# Substitutions in a nanobody against a molybdopterin synthase subunit

The target is the molybdopterin synthase sulfur carrier subunit from Alphaproteobacteria: MKVGFYGQIERPFGGPAEISVPEVGMSVAALRRLLAGRYEAEAILERTVRAAVNDEIVLETHIVYPVDTVEFMSPVSGG

The starting binder is a nanobody: EVQLVESGGGLVQPGGSLTLSCAASGFSVGISDMAWYRQAPGKKRELVAYIDSGGNAFYMDSVKGRFTISRDNAKNSVYLQMNSLRAEDTAVYYCAKIVFDTYYNPGGSYYYWGQGTLVTVSS

Computed backbone of the complex, before any changes:
């Protein structure tokens, strides 16, 4: 599964990530915890960081699968 | 009834600026999750900018630093200020209201779409 990062949240990841996801899927919340631990990037857990799955904004309980594209976005100042 | 009416599209030269407007009715933009999407010919619709119910703005890298999403709660409207326009910004731009599904498909989303407004950036 490909994971992209936009805004200041990109800094600890250094670019897109490739994550192994079970065929049964995992929640966006679980994906954040995996990323936070693997990259030592607790900022991904902040409520202001939004998730999009296949270009649709989703909530934390949304299930992602290996074929999905996930994007995390931090807000920009002035917004 | 939820309605979204986009306006402000047109022909503009590269490097130019354009402001898109989205007049909403049937709900309040000030407590809603709103977005701008665009669709270029032969391409799928893609997210451009998103403003959450708290007023936080989010941008895709292709437009970051050039586009600004905003809202005016008194006019019940959402705006997209587009600066430094490029040929690759040519598309139909759609305003969207996002409603999160907590009942049938928890964590998913449901979209209300406007009709779209065409932006052409000619080189």
């Amino acid at each position: 599964m490909k994971v992209g990062f936009y805004g200041q949240i990109e800094r600890p990841f250094g670019g897109p990530a490739e994550i192994s996801v079970p065929e049964v899927g995992m929640s966006v919340a679980a994906l954040r915890r995996l990323l936070a631990g693997r990259y030592e990037a607790e900022a991904i857990l902040e409520r202001t960081v939004r998730a999009a799955v296949n270009d649709e904004i989703v909530l934390e309980t949304h299930i992602v699968y290996p074929v999905d594209t996930v994007e995390f976005m931090s807000p920009v100042s002035g917004g | 009834e939820v309605q979204l009416v986009e306006s402000g599209g047109g022909l503009v030269q590269p490097g130019g600026s354009l402001t898109l407007s989205c007049a909403a009715s049937g709900f309040s933009v000030g407590i809603s999750d709103m977005a701008w999407y665009r669709q270029a010919p032969g391409k799928k619709r893609e997210l451009v900018a998103y403003i959450d119910s708290g007023g936080n703005a989010f941008y895709m890298d292709s437009v970051k630093g050039r586009f600004t999403i905003s809202r005016d709660n008194a006019k019940n409207s959402v705006y997209l200020q587009m600066n430094s326009l490029r040929a690759e910004d040519t598309a139909v731009y759609y305003c969207a209201k996002i409603v999160f599904d907590t009942y049938y498909n928890p964590g998913g989303s449901y979209y209300y779409w406007g009709q779209g407004t065409l932006v052409t950036v000619s080189s």

Numbering is sequential along each chain and follows no antibody scheme. Every structure and binding effect here is computed rather than measured.

The binder's CDR2 meets target T48, R50 and the stretch from M73 to V76. Its CDR3 lies along the target loop from E56 to H62, while its framework touches target Y6 and D55.

## Mutant 1: A57->K

Q: Is A57->K predicted to improve, impair or maintain binding?

A: It likely improves binding. This CDR2 position keeps its backbone hydrogen bond to target V76, and lysine also reaches target G79, hydrogen bonding to its backbone. That longer reach may explain the gain. K57 joins the running best.

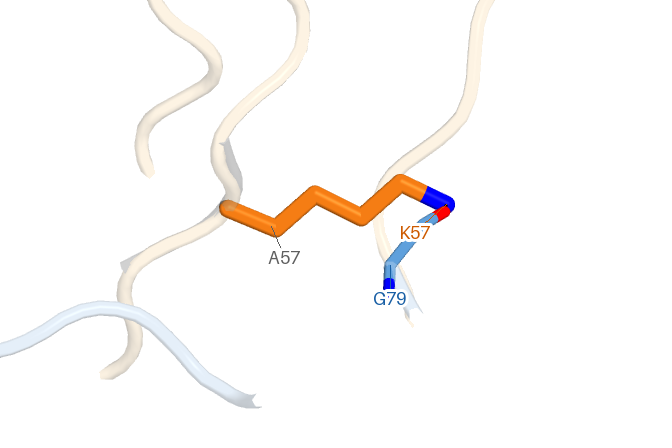
A57->K with target G79, showing the old side chain in gray, the new in orange and the target in blue. Throughout, dashed lines are the polar contacts of just the one model drawn; the description keeps to bonds found in a majority of the models.

## Mutant 2: F58->V/G107->A/G108->M

Q: True or false: F58->V/G107->A/G108->M weakens predicted binding.

A: True, greatly, and no reliable complex emerges. Binder F58 normally rests against target R50, M73, S74 and P75, a surface valine probably cannot span. In CDR3, the G107 backbone bonds to target L59 and T61, while binder G108 grazes target H62. The three effects cannot be separated.

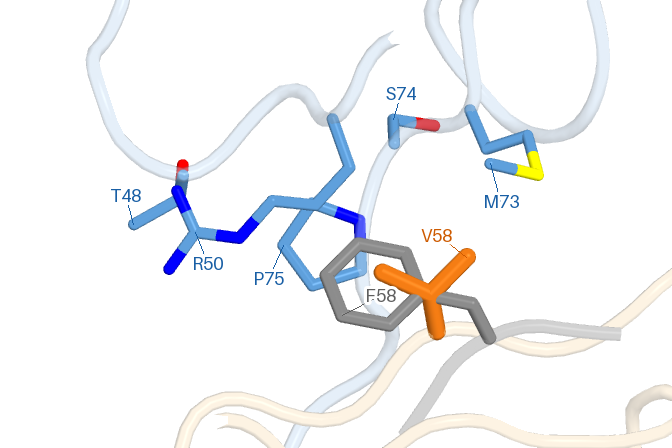
F58->V with target T48, R50, M73, S74 and P75.

## Mutant 3: K57->P/Y104->G

Q: True or false: with K57->P/Y104->G, modelled binding falls short of the running best.

A: True, by a wide margin. Proline keeps the bond to target V76 but loses target G79, and its ring may strain CDR2. CDR3 position 104 has no lasting contact either way, though it could affect loop shape. A new salt bridge from binder K44 to target D55 does not compensate.

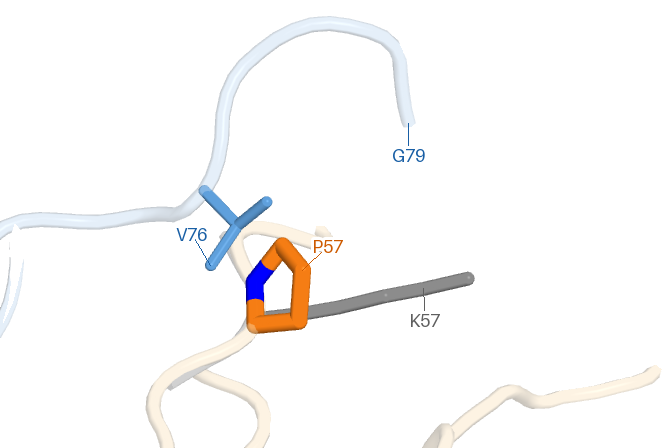
K57->P with target V76 and G79.

## Mutant 4: Y59->W/G107->L

Q: What is the predicted binding consequence of Y59->W/G107->L?

A: Decline. Either ring at CDR2 position 59 lies against target V76. Binder L107, however, loses glycine's backbone bonds to target L59 and T61 and only brushes H62. The loop may need glycine's flexibility here, though neither substitution is isolated.

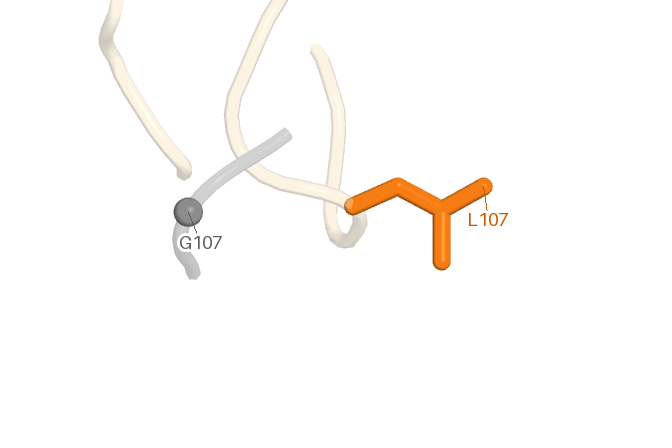
G107->L, with the old binder laid onto the new pose and no target residue close enough to draw.

## Mutant 5: F100->Y/G107->L/Y111->H

Q: Suppose someone swaps in F100->Y/G107->L/Y111->H. Is that a predicted upgrade?

A: No, a steep downgrade, with no dependable binding mode. All three substitutions alter CDR3's hold on one loop. Binder F100 covers target I57, V58 and L59, binder G107 bonds to target L59 and T61, and binder Y111 lies against target E56 while bonding to the I57 backbone. Added polarity and lost flexibility may both hurt.

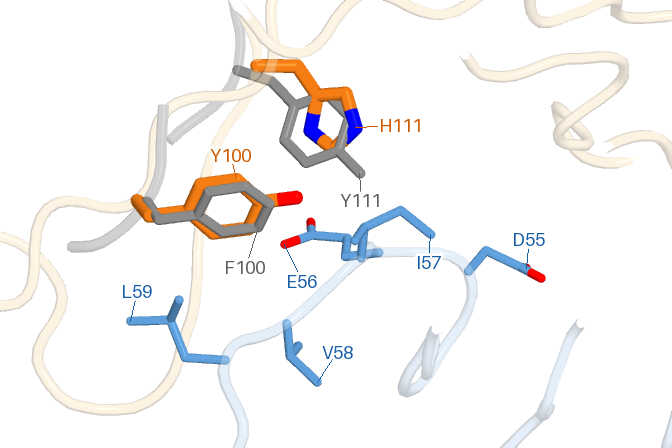
F100->Y/Y111->H with target D55 through L59.

## Mutant 6: F58->M

Q: Does F58->M make this a weaker binder in the model?

A: Yes, it is predicted to be weaker. Methionine still touches target R50, M73 and P75 but gives up S74, and a new contact from binder N56 to target P75 does not make up the loss. A flat ring seems to suit this patch better than a flexible hydrophobic chain.

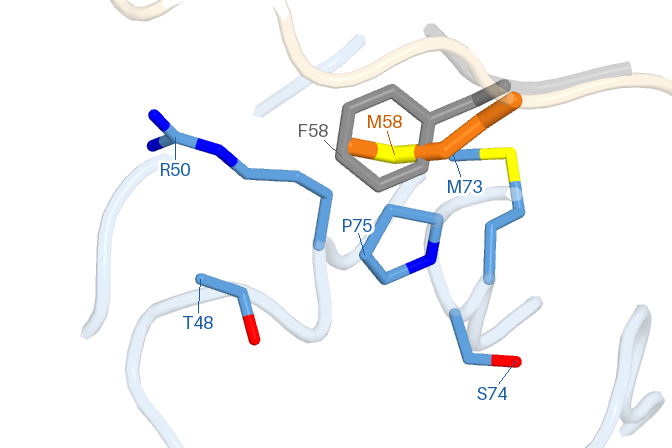
F58->M with target T48, R50, M73, S74 and P75.

## Mutant 7: D52->E/I98->W/G108->L

Q: Estimate whether D52->E/I98->W/G108->L improves, impairs or maintains binding.

A: It likely impairs binding severely, and the binder cannot be placed with confidence. In the running best, CDR2's D52 forms a salt bridge with target R50, and CDR3's I98 touches target I57. Glutamate keeps the charge, but all three replacements are larger, so crowding is plausible.

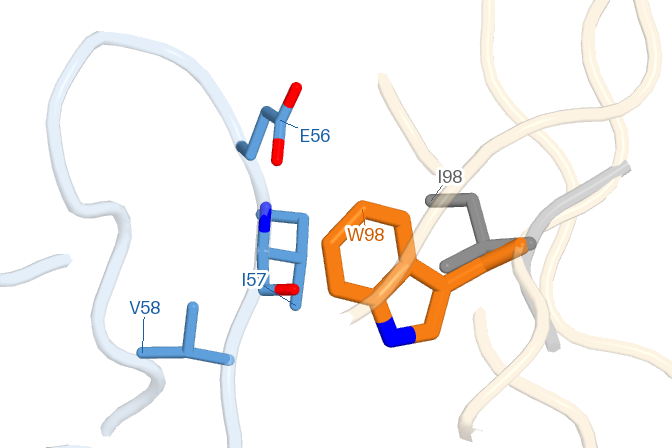
I98->W laid onto the earlier pose, with target E56, I57 and V58.

## Mutant 8: F58->R/I98->L/S109->K

Q: True or false: F58->R/I98->L/S109->K is expected to make a weaker binder.

A: True, the expected loss is large, and no convincing complex forms. The mutant replaces a ring with a positive charge beside target R50, reshapes a contact with target I57 and removes the serine that bonds to that residue's backbone. Repulsion and poor fit could both contribute.

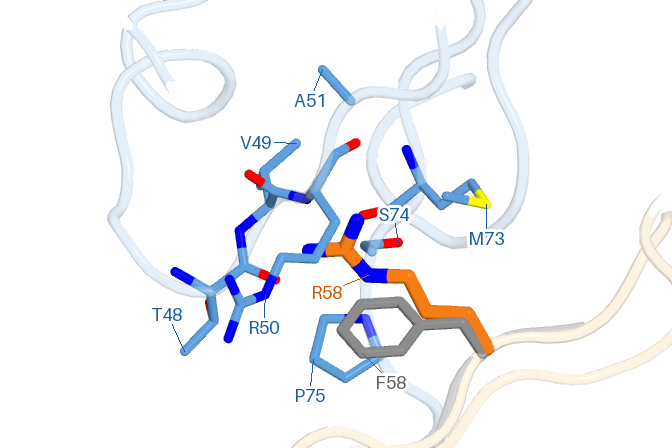
F58->R laid onto the earlier pose, with target residues including R50, M73 and P75.

## Mutant 9: F100->D

Q: True or false: with F100->D, predicted binding no longer matches the running best.

A: True, it falls far behind, with no trustworthy pose. A short, charged aspartate is presumably a poor replacement for the ring covering the hydrophobic target residues I57, V58 and L59.

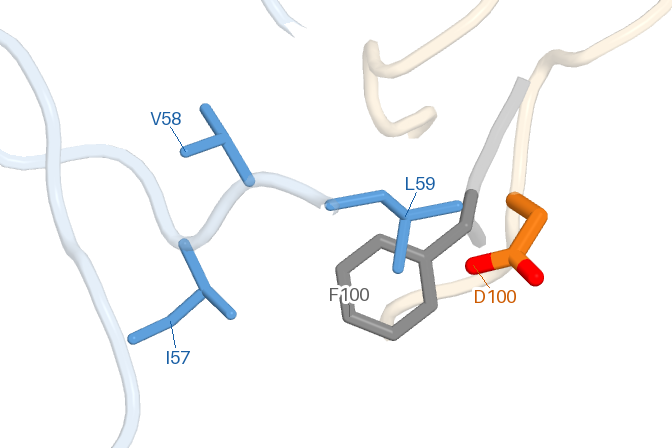
F100->D with target I57, V58 and L59.

## Mutant 10: G30->S/I31->T/G108->R

Q: Describe the computed binding consequence of G30->S/I31->T/G108->R.

A: Negligible. CDR1 positions 30 and 31 make no steady target contact before or after, and binder position 108 loses only a faint touch on target H62. The running best stays unchanged.

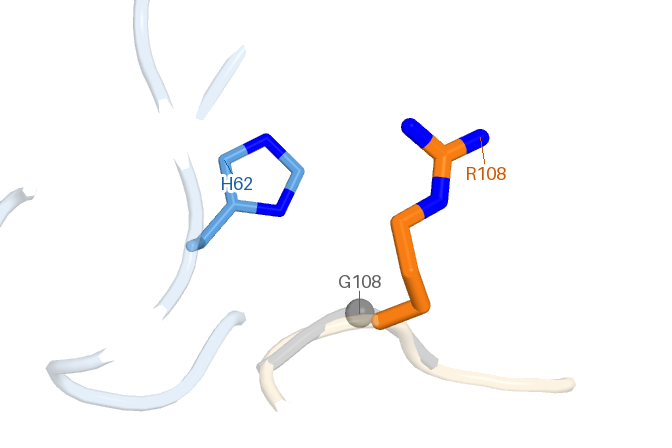
G108->R with target H62.

## Mutant 11: N56->R/F58->Y

Q: Suppose N56->R/F58->Y is swapped in. Does predicted binding get an upgrade?

A: Yes, an upgrade. Where binder N56 grazes target P75, arginine settles against both T48 and P75. Binder Y58 keeps the ring's contacts, also touches target T48, and hydrogen bonds to the T48 backbone and target R50. Its hydroxyl appears to suit the patch's polar edge, though either substitution could supply the gain. Both are carried forward.

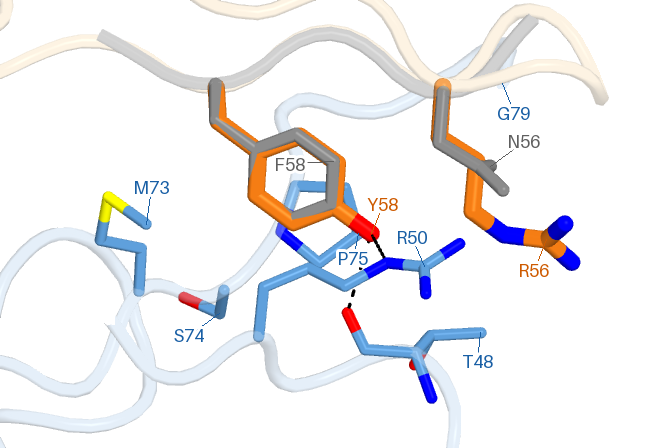
N56->R/F58->Y with target residues including T48, R50 and P75.

## Mutant 12: S109->V

Q: Does S109->V weaken modelled binding?

A: Yes, it comes out weaker. Lacking a hydroxyl, valine loses the hydrogen bond to the target I57 backbone and only skims that loop. Binder F100, G107 and Y111 also lose contacts with target V58, T61 and E56, respectively, suggesting that serine helps seat CDR3.

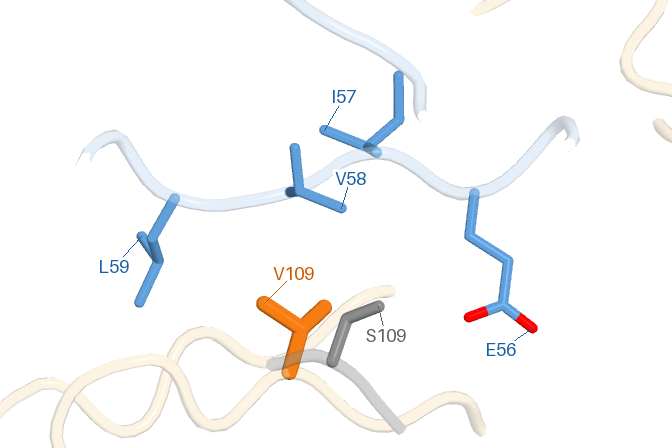
S109->V with target E56 through L59.

## Mutant 13: Y58->S/G107->R

Q: Estimate whether Y58->S/G107->R improves, impairs or maintains binding.

A: It likely impairs binding greatly, leaving no credible docked arrangement. Serine seems too short to replace tyrosine against target T48, R50 and P75, and arginine may disrupt glycine's backbone bonds to target L59, T61 and H62.

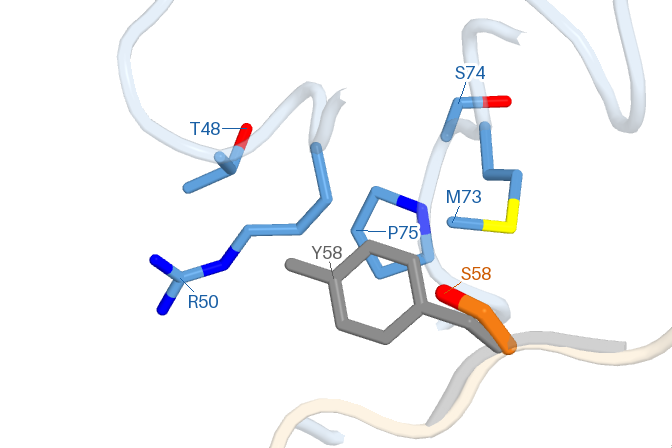
Y58->S laid onto the earlier pose, with target T48, R50, M73, S74 and P75.

## Mutant 14: Y58->L

Q: True or false: Y58->L yields a weaker binder in the prediction.

A: True, predicted binding is much weaker, and the pose is uncertain. Leucine offers neither a flat face for target R50, M73 and P75 nor a hydroxyl for T48. Hydrophobicity alone again appears insufficient.

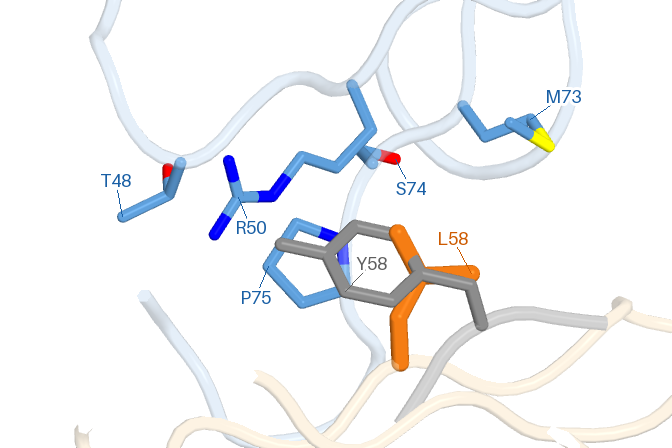
Y58->L with target T48, R50, M73, S74 and P75.

## Mutant 15: G30->S/Y104->G/G108->R

Q: True or false: with G30->S/Y104->G/G108->R, computed binding falls short of the running best.

A: False, it is predicted to bind better, and all three substitutions are kept. Binder positions 30 and 104 still lack steady target contacts, and position 108 now grazes target L59 instead of H62. Binder framework residue L47 gains a contact with target I57. These small shifts do not clearly explain the gain.

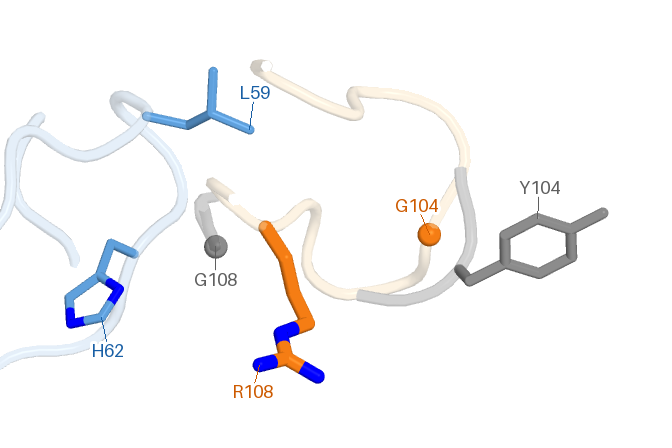
Y104->G/G108->R with target L59 and H62.

## Mutant 16: K57->A/Y58->F/G104->H

Q: Which verdict describes predicted binding after K57->A/Y58->F/G104->H?

A: Decline. Phenylalanine loses the hydrogen bonds to target T48 and R50, and binder L47 leaves target I57. Binder position 57 bonds only to target V76 both before and after, while position 104 stays clear of the target. The missing hydroxyl is a plausible cause, but it is not tested alone.

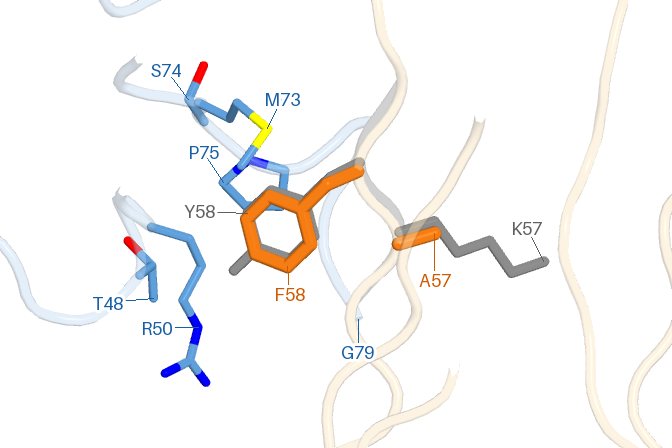
K57->A/Y58->F with target residues including T48, R50 and G79.

## Mutant 17: Y58->R/Y111->D

Q: Suppose someone introduces Y58->R/Y111->D. Is a binding upgrade expected?

A: No, a major downgrade is expected, with no reliable fit. Both tyrosines supply packing and hydrogen bonds. Their replacements would put a positive charge near target R50 and a negative one near target E56, probably adding repulsion at both sites.

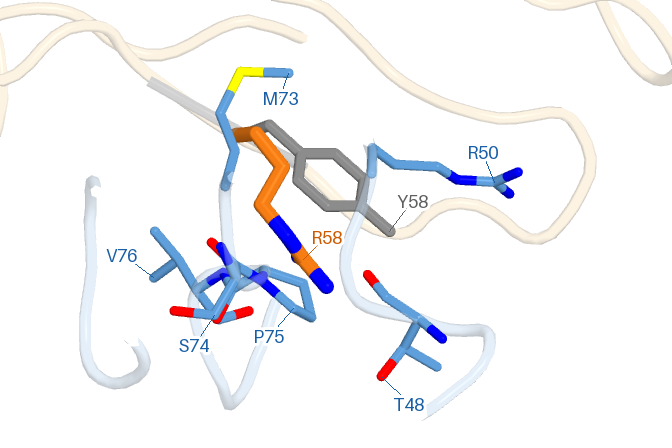
Y58->R laid onto the earlier pose, with target residues including T48, R50 and P75.

## What this target wants from a binder

The overall best design is mutant 15: EVQLVESGGGLVQPGGSLTLSCAASGFSVSISDMAWYRQAPGKKRELVAYIDSGGRKYYMDSVKGRFTISRDNAKNSVYLQMNSLRAEDTAVYYCAKIVFDTYGNPGRSYYYWGQGTLVTVSS

It carries G30->S/N56->R/A57->K/F58->Y/Y104->G/G108->R and is predicted to bind far better than the start, with moderate confidence in its interface.

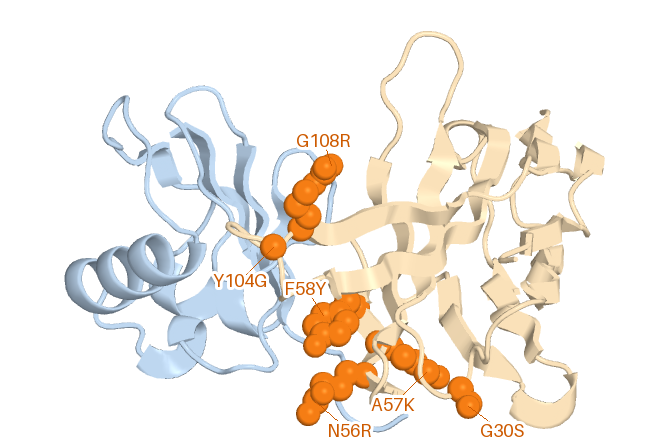
The final complex, with the target pale blue, the binder pale orange and side chains that differ from the start as orange spheres.

In CDR2, the predictions favor an aromatic ring at position 58 against target R50, M73, S74 and P75. The best version is tyrosine, which adds hydrogen bonds, accompanied by the long, basic binder residues R56 and K57. Binder D52 retains its salt bridge to target R50.

In CDR3, they favor hydrophobic F100 over target I57 through L59, and small, hydrogen-bonding S109 beside the target backbone. Binder I98, G107 and Y111 also seem worth keeping, although they are changed only in combinations and G107's bonds are absent from the final interface. Binder positions 30, 31, 104 and 108 tolerate some change.

The predictions argue against nonaromatic residues at binder position 58, aspartate at 100 and valine at 109. Less directly, they also disfavor proline at 57 and an acidic residue at 111.